Client: A histidine on a strand of the target sits amid the site, flanked by tyrosine and cysteine. The target is a transposase IS200-like domain-containing protein from Gammaproteobacteria, and my design is a 74-residue minibinder.

Target: MTQARSTQISLQDTAYYHCISRCVRRAFLCGEDAYSGKSFEHRRLWLVERMRLLSQVFAIDVCAYAIMSNHYHLVLHVDTATANSWSDEEVAQRWTTLYKAPLLVTRWLNGELKSKAETRKTLELIDDWRERLTGISWFMRNINEYVAREKIISDTHRFDALAISN

Starting binder: QDYETEKLTPEDARLVSEFIEEFARLARTSGDGEEILEEFDAFFDENSDVINPEELFELAREVFKAFRRFRLEQ

The two are predicted to dock like this:
Amino acid sequence: MTQARSTQISLQDTAYYHCISRCVRRAFLCGEDAYSGKSFEHRRLWLVERMRLLSQVFAIDVCAYAIMSNHYHLVLHVDTATANSWSDEEVAQRWTTLYKAPLLVTRWLNGELKSKAETRKTLELIDDWRERLTGISWFMRNINEYVAREKIISDTHRFDALAISN
Amino acid sequence: QDYETEKLTPEDARLVSEFIEEFARLARTSGDGEEILEEFDAFFDENSDVINPEELFELAREVFKAFRRFRLEQ
């Protein structure tokens, strides 16, 4: 169901936010490490590409960003009305672009669910995801987990035990 | 939660966005990029307890304008 909420929600429920994410002190997002001579400029480009992906999935636009050596600033615009206009299938497709699909949802997308209880559980998950896709906390969590993952890979140079588990 | 967030009016969002974009652009196009980013960071750290977000951003805007003028005259 894609429509009833968009007609009931004021456009003033869309909001702008200034977000500041501070990495751990020993992490570098970009720039050059004076002692090692290593450049972290590629991390800025990866972070920008990650934000672009998230903006395509979430109902959140990145209006502006500044990426510092150990933290970053964002101006975000949350468009709740757009999220409320998405079909359940579109919400599931957006969410599973970023996160592994539960088996129930995969079966639901394939038309394989027969139980009313399974269908109800699936739609509850999708309703939760619809709200999360307007959530700054989920948006920022995805970015920060991405930054932490890329930092671990870079800092351990040739040892990537966490990347292997993925 | 590893981030701070502040809700902005649409007018403040425009001002903050312009400020952020100017700092980022100046940092990328000048030889003082790291100093510009450090100045931006230091300003927010020193003023993170300022109560009024609009006042904080207006102060940042004036510091940025002064910093940009000084650095570009070299």
């Amino acid at each position: 169901m894609t429509q009833a909420r968009s007609t009931q929600i004021s456009l003033q429920d869309t909001a702008y936010y200034h977000c500041i994410s501070r990495c751990v002190r020993r992490a570098f997002l970009c720039g050059e490490d004076a002692y090692s001579g290593k450049s972290f400029e590629h991390r800025r480009l990866w972070l920008v590409e990650r934000m672009r992906l998230l903006s395509q999935v979430f109902a959140i636009d990145v209006c502006a960003y500044a990426i510092m050596s150990n933290h970053y600033h964002l101006v975000l615009h949350v468009d709740t009305a757009t999220a409320n206009s998405w079909s359940d299938e579109e919400v599931a497709q957006r969410w599973t672009t970023l996160y592994k699909a539960p088996l129930l949802v995969t079966r639901w997308l394939n038309g394989e669910l027969k139980s009313k209880a399974e269908t109800r559980k699936t739609l509850e998950l999708i309703d939760d995801w619809r709200e999360r896709l307007t959530g700054i906390s989920w948006f920022m969590r995805n970015i920060n987990e991405y930054v932490a993952r890329e930092k671990i890979i870079s800092d351990t140079h040739r040892f990537d035990a966490l990347a292997i588990s993925n | 939660q590893d981030y701070e967030t502040e809700k902005l009016t649409p007018e403040d969002a425009r001002l903050v966005s312009e400020f952020i974009e100017e700092f980022a652009r100046l940092a990328r196009t000048s030889g003082d990029g790291e100093e510009i980013l450090e100045e931006f960071d230091a300003f927010f750290d020193e003023n993170s307890d300022v109560i009024n977000p609009e006042e904080l951003f207006e102060l940042a805007r004036e510091v940025f304008k002064a910093f940009r003028r000084f650095r570009l005259e070299q």

Consultant: Every structure and shift in binding here is computed, not measured. Your binder lays a strand alongside target His18, while two helices cover the neighboring surface. Each candidate changes the binder and is compared with the reference, the best design so far.

Client: Would Gln1→Gly/Val16→Pro/Phe44→Tyr be preferred over the reference?

Consultant: No, the reference is predicted to bind far better. Binder Val16 packs against target His18 and Val75, and binder Phe44 against target His18 and His73. The candidate has no reliable pose; proline may disrupt the first helix.

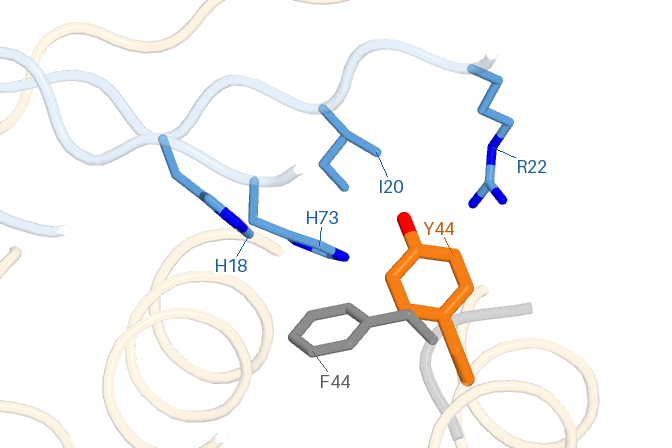
Phe44→Tyr on the earlier pose near target His18 and His73, with the old side chain gray, the new orange and target residues blue. In every panel, a dashed line is a polar contact in that particular model; the description keeps to bonds found in a majority of the models.

Client: Give me a call on Glu34→Arg/Leu37→Ile/Asp41→Tyr: keep, cut, or indifferent?

Consultant: Cut; predicted binding worsens. Binder Tyr41 packs on target Met68 and His71, but lacks the aspartate's salt bridge to target Arg22 and hydrogen bond to His71. Binder Ile37 also loses leucine's contact with target Met68.

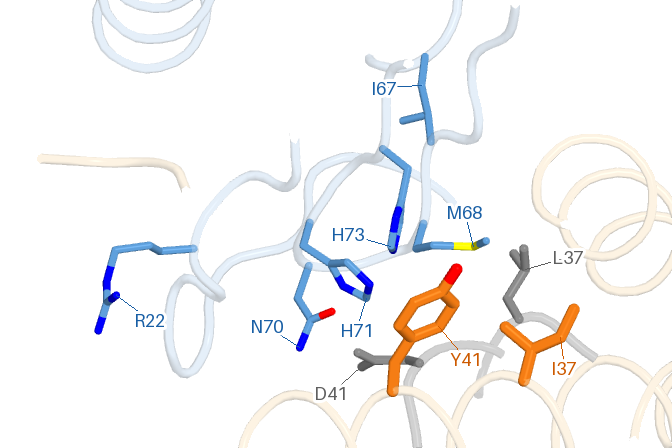
Asp41→Tyr and Leu37→Ile near target Arg22, Met68 and His71.

Client: What's the likely effect of Tyr3→Arg/Glu6→Gln/Glu21→Gln?

Consultant: Likely a loss in predicted binding. Binder Tyr3 lies against target Ser21, Ile136, Ser137 and Met140, hydrogen-bonding to the Ser137 backbone. Arginine retains only Ser21 and Met140, while both glutamines preserve their contacts, suggesting this partly hydrophobic patch prefers the ring.

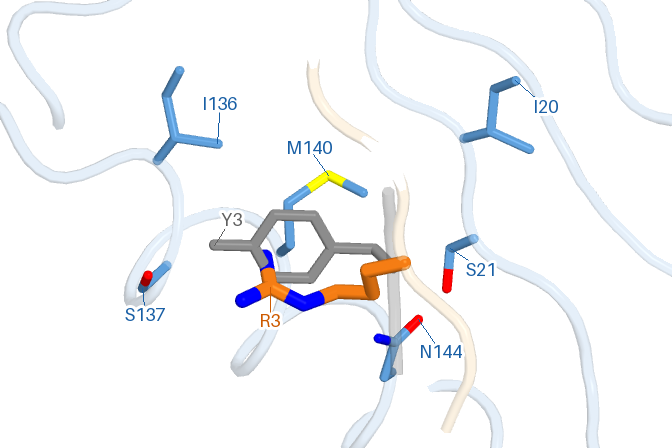
Tyr3→Arg near target Ser21, Ile136, Ser137 and Met140.

Client: Would Ala13→Gly/Val16→Ile/Leu37→Met beat the reference?

Consultant: No, it is predicted to bind much worse, with no dependable pose. The original residues rest on target Tyr16, His18 with Val75, and Met68, respectively. Glycine may loosen the helix, but all three changes are suspects.

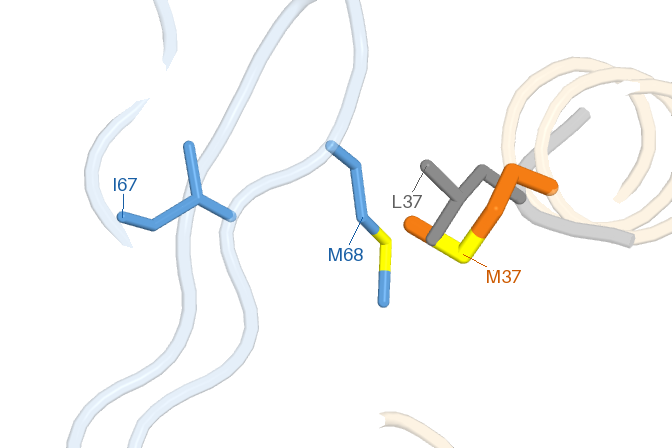
Leu37→Met near target Ile67 and Met68.

Client: Keep or cut Pro10→Lys/Arg28→Met?

Consultant: Indifferent; predicted binding is flat, so the reference stays. Binder Lys10 packs on target Tyr16 as proline does. Binder Met28 removes a positive charge near target Arg44 but makes no steady contact.

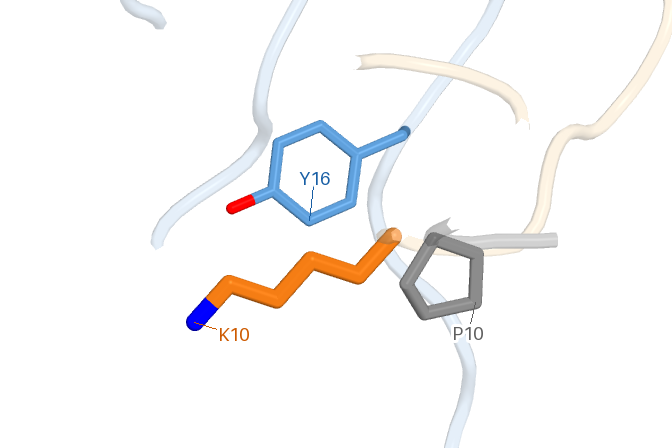
Pro10→Lys beside target Tyr16.

Client: What should I expect from Ser17→Tyr/Glu38→Ala/Phe40→Ile?

Consultant: A large loss in binding is predicted, and the placement is uncertain. Binder Ser17 only grazes target Cys63, Ala64 and Val75, yet there may be no room for tyrosine. Binder Glu38 brushes target Ser69, and binder Phe40 has no steady target contact.

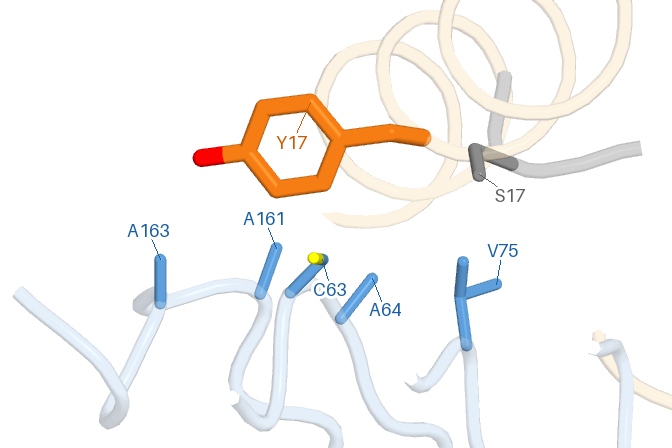
Ser17→Tyr near target Cys63, Ala64 and Val75.

Client: Would Asp2→His/Val16→Phe/Phe57→Trp engage the target better?

Consultant: No, the predictions favor the reference, and no clear pose emerges. Phenylalanine could crowd target His18 and Val75, where valine fits. Binder Asp2 only skims the target and binder Phe57 makes no steady contact, though either change could contribute.

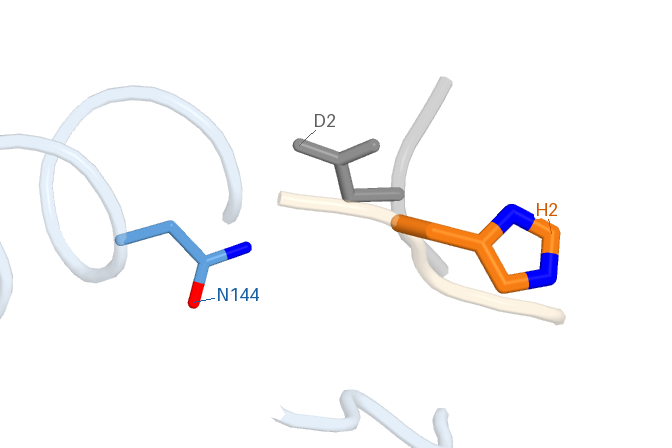
Asp2→His near target Asn144.

Client: Your call on Leu8→Gln/Arg28→Asp?

Consultant: Cut; predicted binding falls sharply, without a trustworthy pose. Binder Leu8 pairs its backbone with target Tyr16 and packs on Tyr16, Tyr17 and His18. Polar glutamine may suit those rings poorly, whatever aspartate offers near target Arg44.

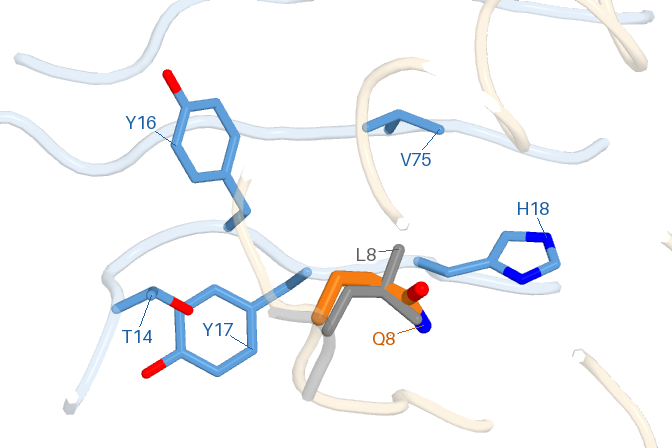
Leu8→Gln near target Tyr16, Tyr17 and His18.

Client: What's the likely effect of Leu8→Ile/Asp41→Glu?

Consultant: Weaker binding is predicted. These changes preserve chemistry but alter shape, against target Tyr16 through His18 and beside target Arg22 and His71. Without a settled pose, contacts cannot explain the loss.

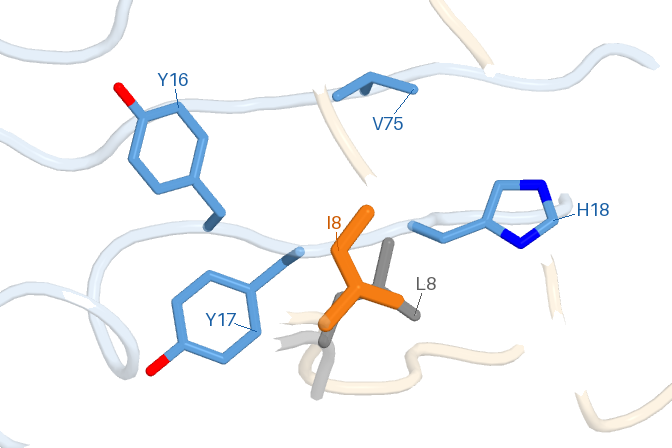
Leu8→Ile near target Tyr16, Tyr17 and His18.

Client: Would Gln1→His/Phe44→Asn be preferred?

Consultant: No, the reference is predicted to bind far better, and the candidate cannot be placed reliably. Binder Gln1 has no steady contact, so I suspect losing the ring that covers target His18 and His73, which may also support the binder's fold.

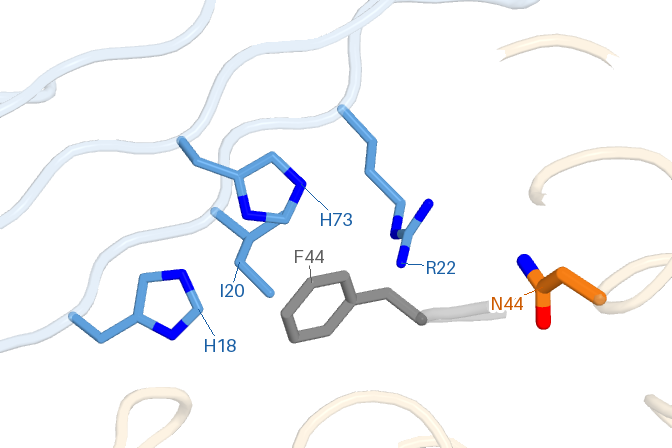
Phe44→Asn on the earlier pose, near target His18 and His73.

Client: Keep or cut Tyr3→Phe/Leu8→Ile/Phe57→Leu?

Consultant: Cut; predicted binding worsens. Lacking the hydroxyl, binder Phe3 loses the hydrogen bond to target Ser137, along with packing on Ile136. Binder Ile8 preserves leucine's contacts, but the pose shifts and binder Asp41 leaves target His71.

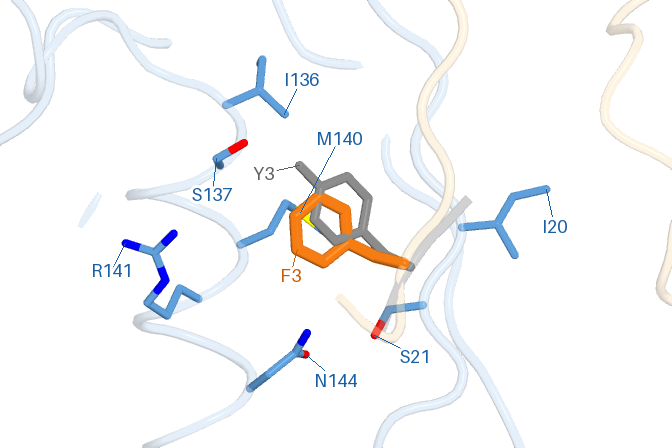
Tyr3→Phe near target Ile136, Ser137 and Met140.

Client: What would Leu8→Gln/Ser17→Leu do?

Consultant: Likely a large loss in modelled binding, with no credible pose. Polarity against target Tyr16 and Tyr17, or bulk near target Ala64, could be responsible. Both ideas fit earlier candidates, but neither is isolated.

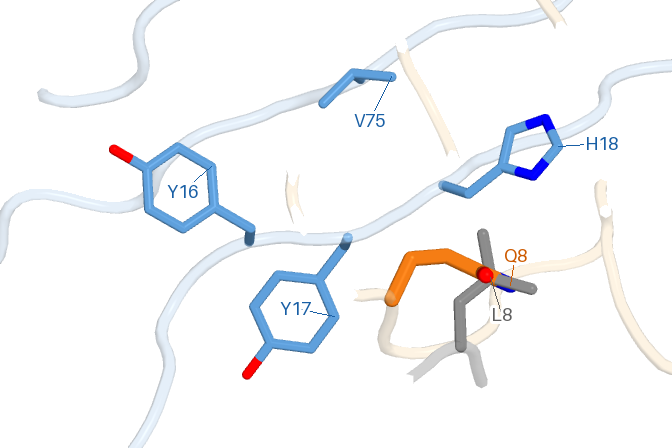
Leu8→Gln near target Tyr16, His18 and Val75.

Client: Would Glu38→Asp/Asp41→Glu be preferred?

Consultant: Yes, it is predicted to bind better and becomes the reference. The contacts don't explain why. Binder Asp38 grazes target His71 instead of Ser69, binder Glu41 trades a salt bridge for a glancing touch on target Arg22, and binder Phe44 leaves target His18.

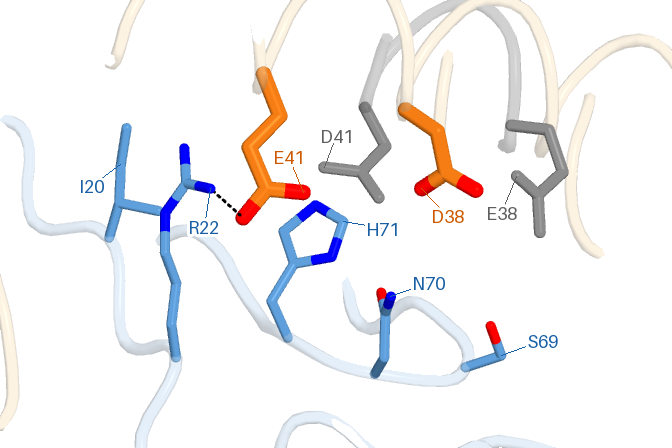
Asp41→Glu and Glu38→Asp near target Arg22, Ser69 and His71.

Client: Your call on Tyr3→Asp/Leu56→Phe?

Consultant: Cut; predicted binding drops. In a shifted pose, binder Asp3 hydrogen-bonds to target Ser21 and Asn144 but abandons Ile136, Ser137 and Met140. Polar bonds apparently don't replace the ring's coverage. Binder position 56 has no steady contact either way.

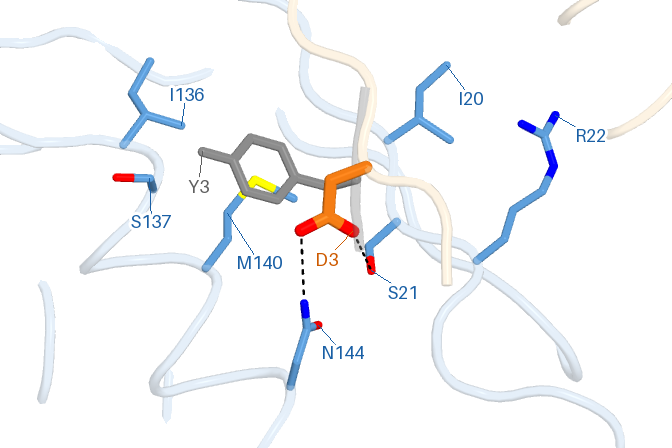
Tyr3→Asp near target Ser21, Met140 and Asn144.

Client: What's the likely effect of Asp2→Asn/Leu8→Ile/Asp49→Val?

Consultant: Much weaker binding is predicted, with the pose unresolved. In the reference, binder Asp2 hydrogen-bonds through its backbone to target Ser21, and binder Asp49 has no steady contact. Isoleucine at position 8 again accompanies a loss, though the cause is unclear.

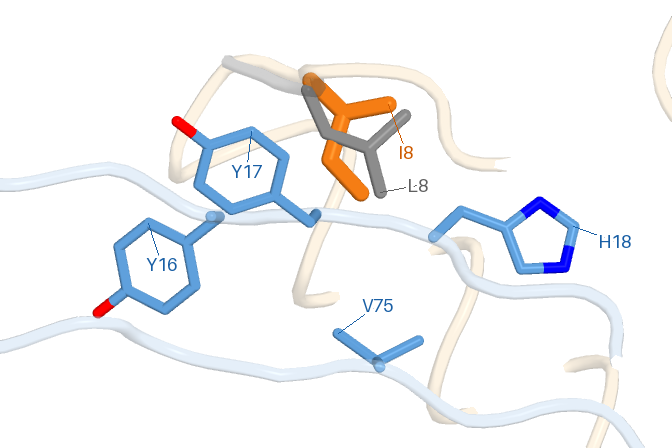
Leu8→Ile beside target Tyr16, Tyr17 and His18.

Client: Would Tyr3→Asp/Glu6→Arg/Leu8→Ile beat the reference?

Consultant: No, the reference is predicted to bind better. Binder Arg6 and Ile8 retain their backbone bonds to target His18 and Tyr16. Binder Asp3 again gives up target Met140 and its neighbors, a plausible cost despite added packing elsewhere.

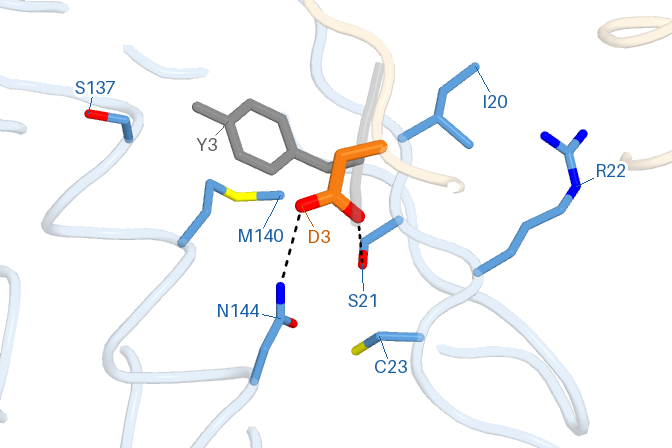
Tyr3→Asp near target Ser21, Ser137, Met140 and Asn144.

Client: Keep or cut Thr5→Val/Leu37→Arg/Asp49→Val?

Consultant: Cut; predicted binding worsens. Binder Val5 reaches beyond target Cys19 to Gln8, Ile9 and Tyr17, but binder Arg37 loses target Met68. The pose shifts and the first helix sheds contacts, perhaps outweighing the new packing.

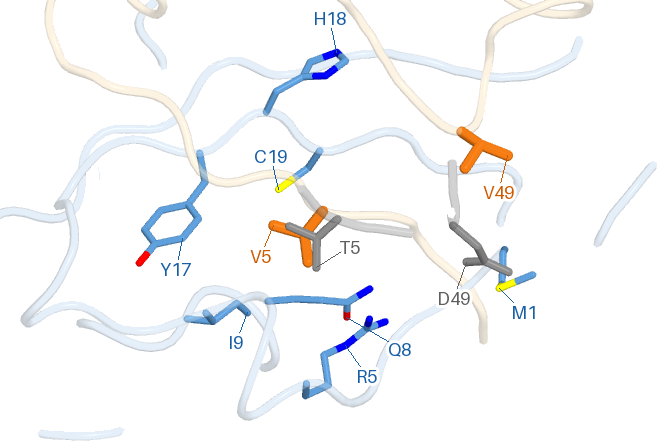
Thr5→Val and Asp49→Val, with target Gln8, Ile9, Tyr17 and Cys19.

Client: What should I expect from Phe40→Thr/Glu41→Leu/Asp45→Ser?

Consultant: A large gain in binding is predicted, making this the reference. Binder Leu41 packs on target His18, where glutamate merely brushed target Arg22. The pose shifts, binder Asp38 hydrogen-bonds to target His73, and binder Val16 loses its contacts. Leucine against the histidine ring is a plausible benefit, but binder Thr40 and Ser45 may help indirectly, despite having no steady target contact.

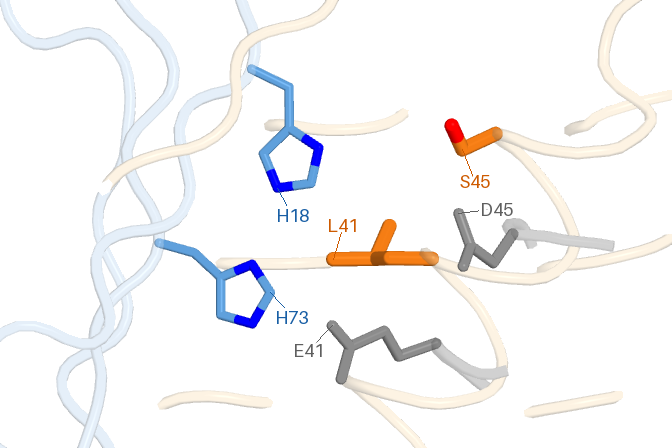
Glu41→Leu and Asp45→Ser with target His18 and His73, the old binder laid onto the new pose.

Client: Would Leu56→Phe be preferred?

Consultant: Yes, it is predicted to bind better and is carried forward. This third-helix position has no steady target contact, so the ring may act through the binder's own packing. Binder Arg28 gains a salt bridge to target Glu41 and packing on Met68, while binder Glu34 meets target Ser69. The earlier loss with this change therefore probably reflects its partner, Tyr3→Asp.

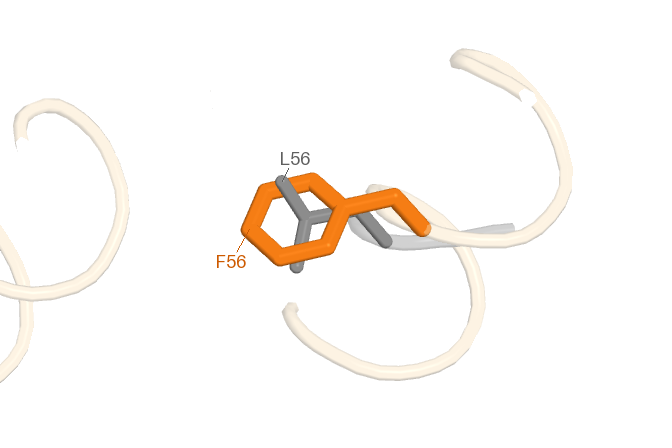
Leu56→Phe, the old binder laid onto the new pose, with no target residue near enough to draw.

Client: Which design is best overall?

Consultant: That one, carrying Glu38→Asp/Phe40→Thr/Asp41→Leu/Asp45→Ser/Leu56→Phe relative to the start. It is predicted to bind far better than the starting design, with a confidently modelled interface.

Final binder: QDYETEKLTPEDARLVSEFIEEFARLARTSGDGEEILDETLAFFSENSDVINPEEFFELAREVFKAFRRFRLEQ

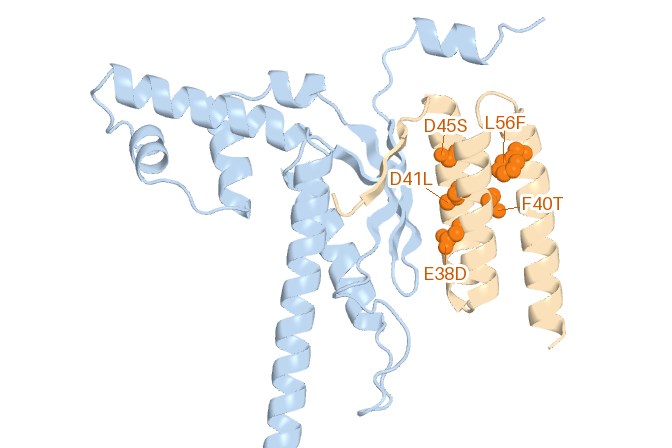
The final complex, with the target pale blue, the binder pale orange and changed side chains as orange spheres.

Client: What does this target want from a binder?

Consultant: The predictions favor a strand whose backbone pairs at binder positions 4, 6 and 8 with target Ile20, His18 and Tyr16. They favor tyrosine at 3 against target Ile136, Ser137 and Met140, and leucine at 8 against target Tyr16 through His18.

On the helices, the best model has binder Ile20 covering target Ala64 through Ala66, Leu37 on target Met68, and Leu41 on target His18 and His73. Polar contacts surround these: binder Asp38 with target His71 and His73, binder Glu34 with target Ser69, and binder Arg28 with target Glu41. Behind the interface, phenylalanine is favored at binder 56.

The predictions discourage replacing binder Tyr3, Leu8, Val16, Leu37 or Phe44, or enlarging Ser17. Those changes always came with others, so treat them as cautions rather than proven individual effects.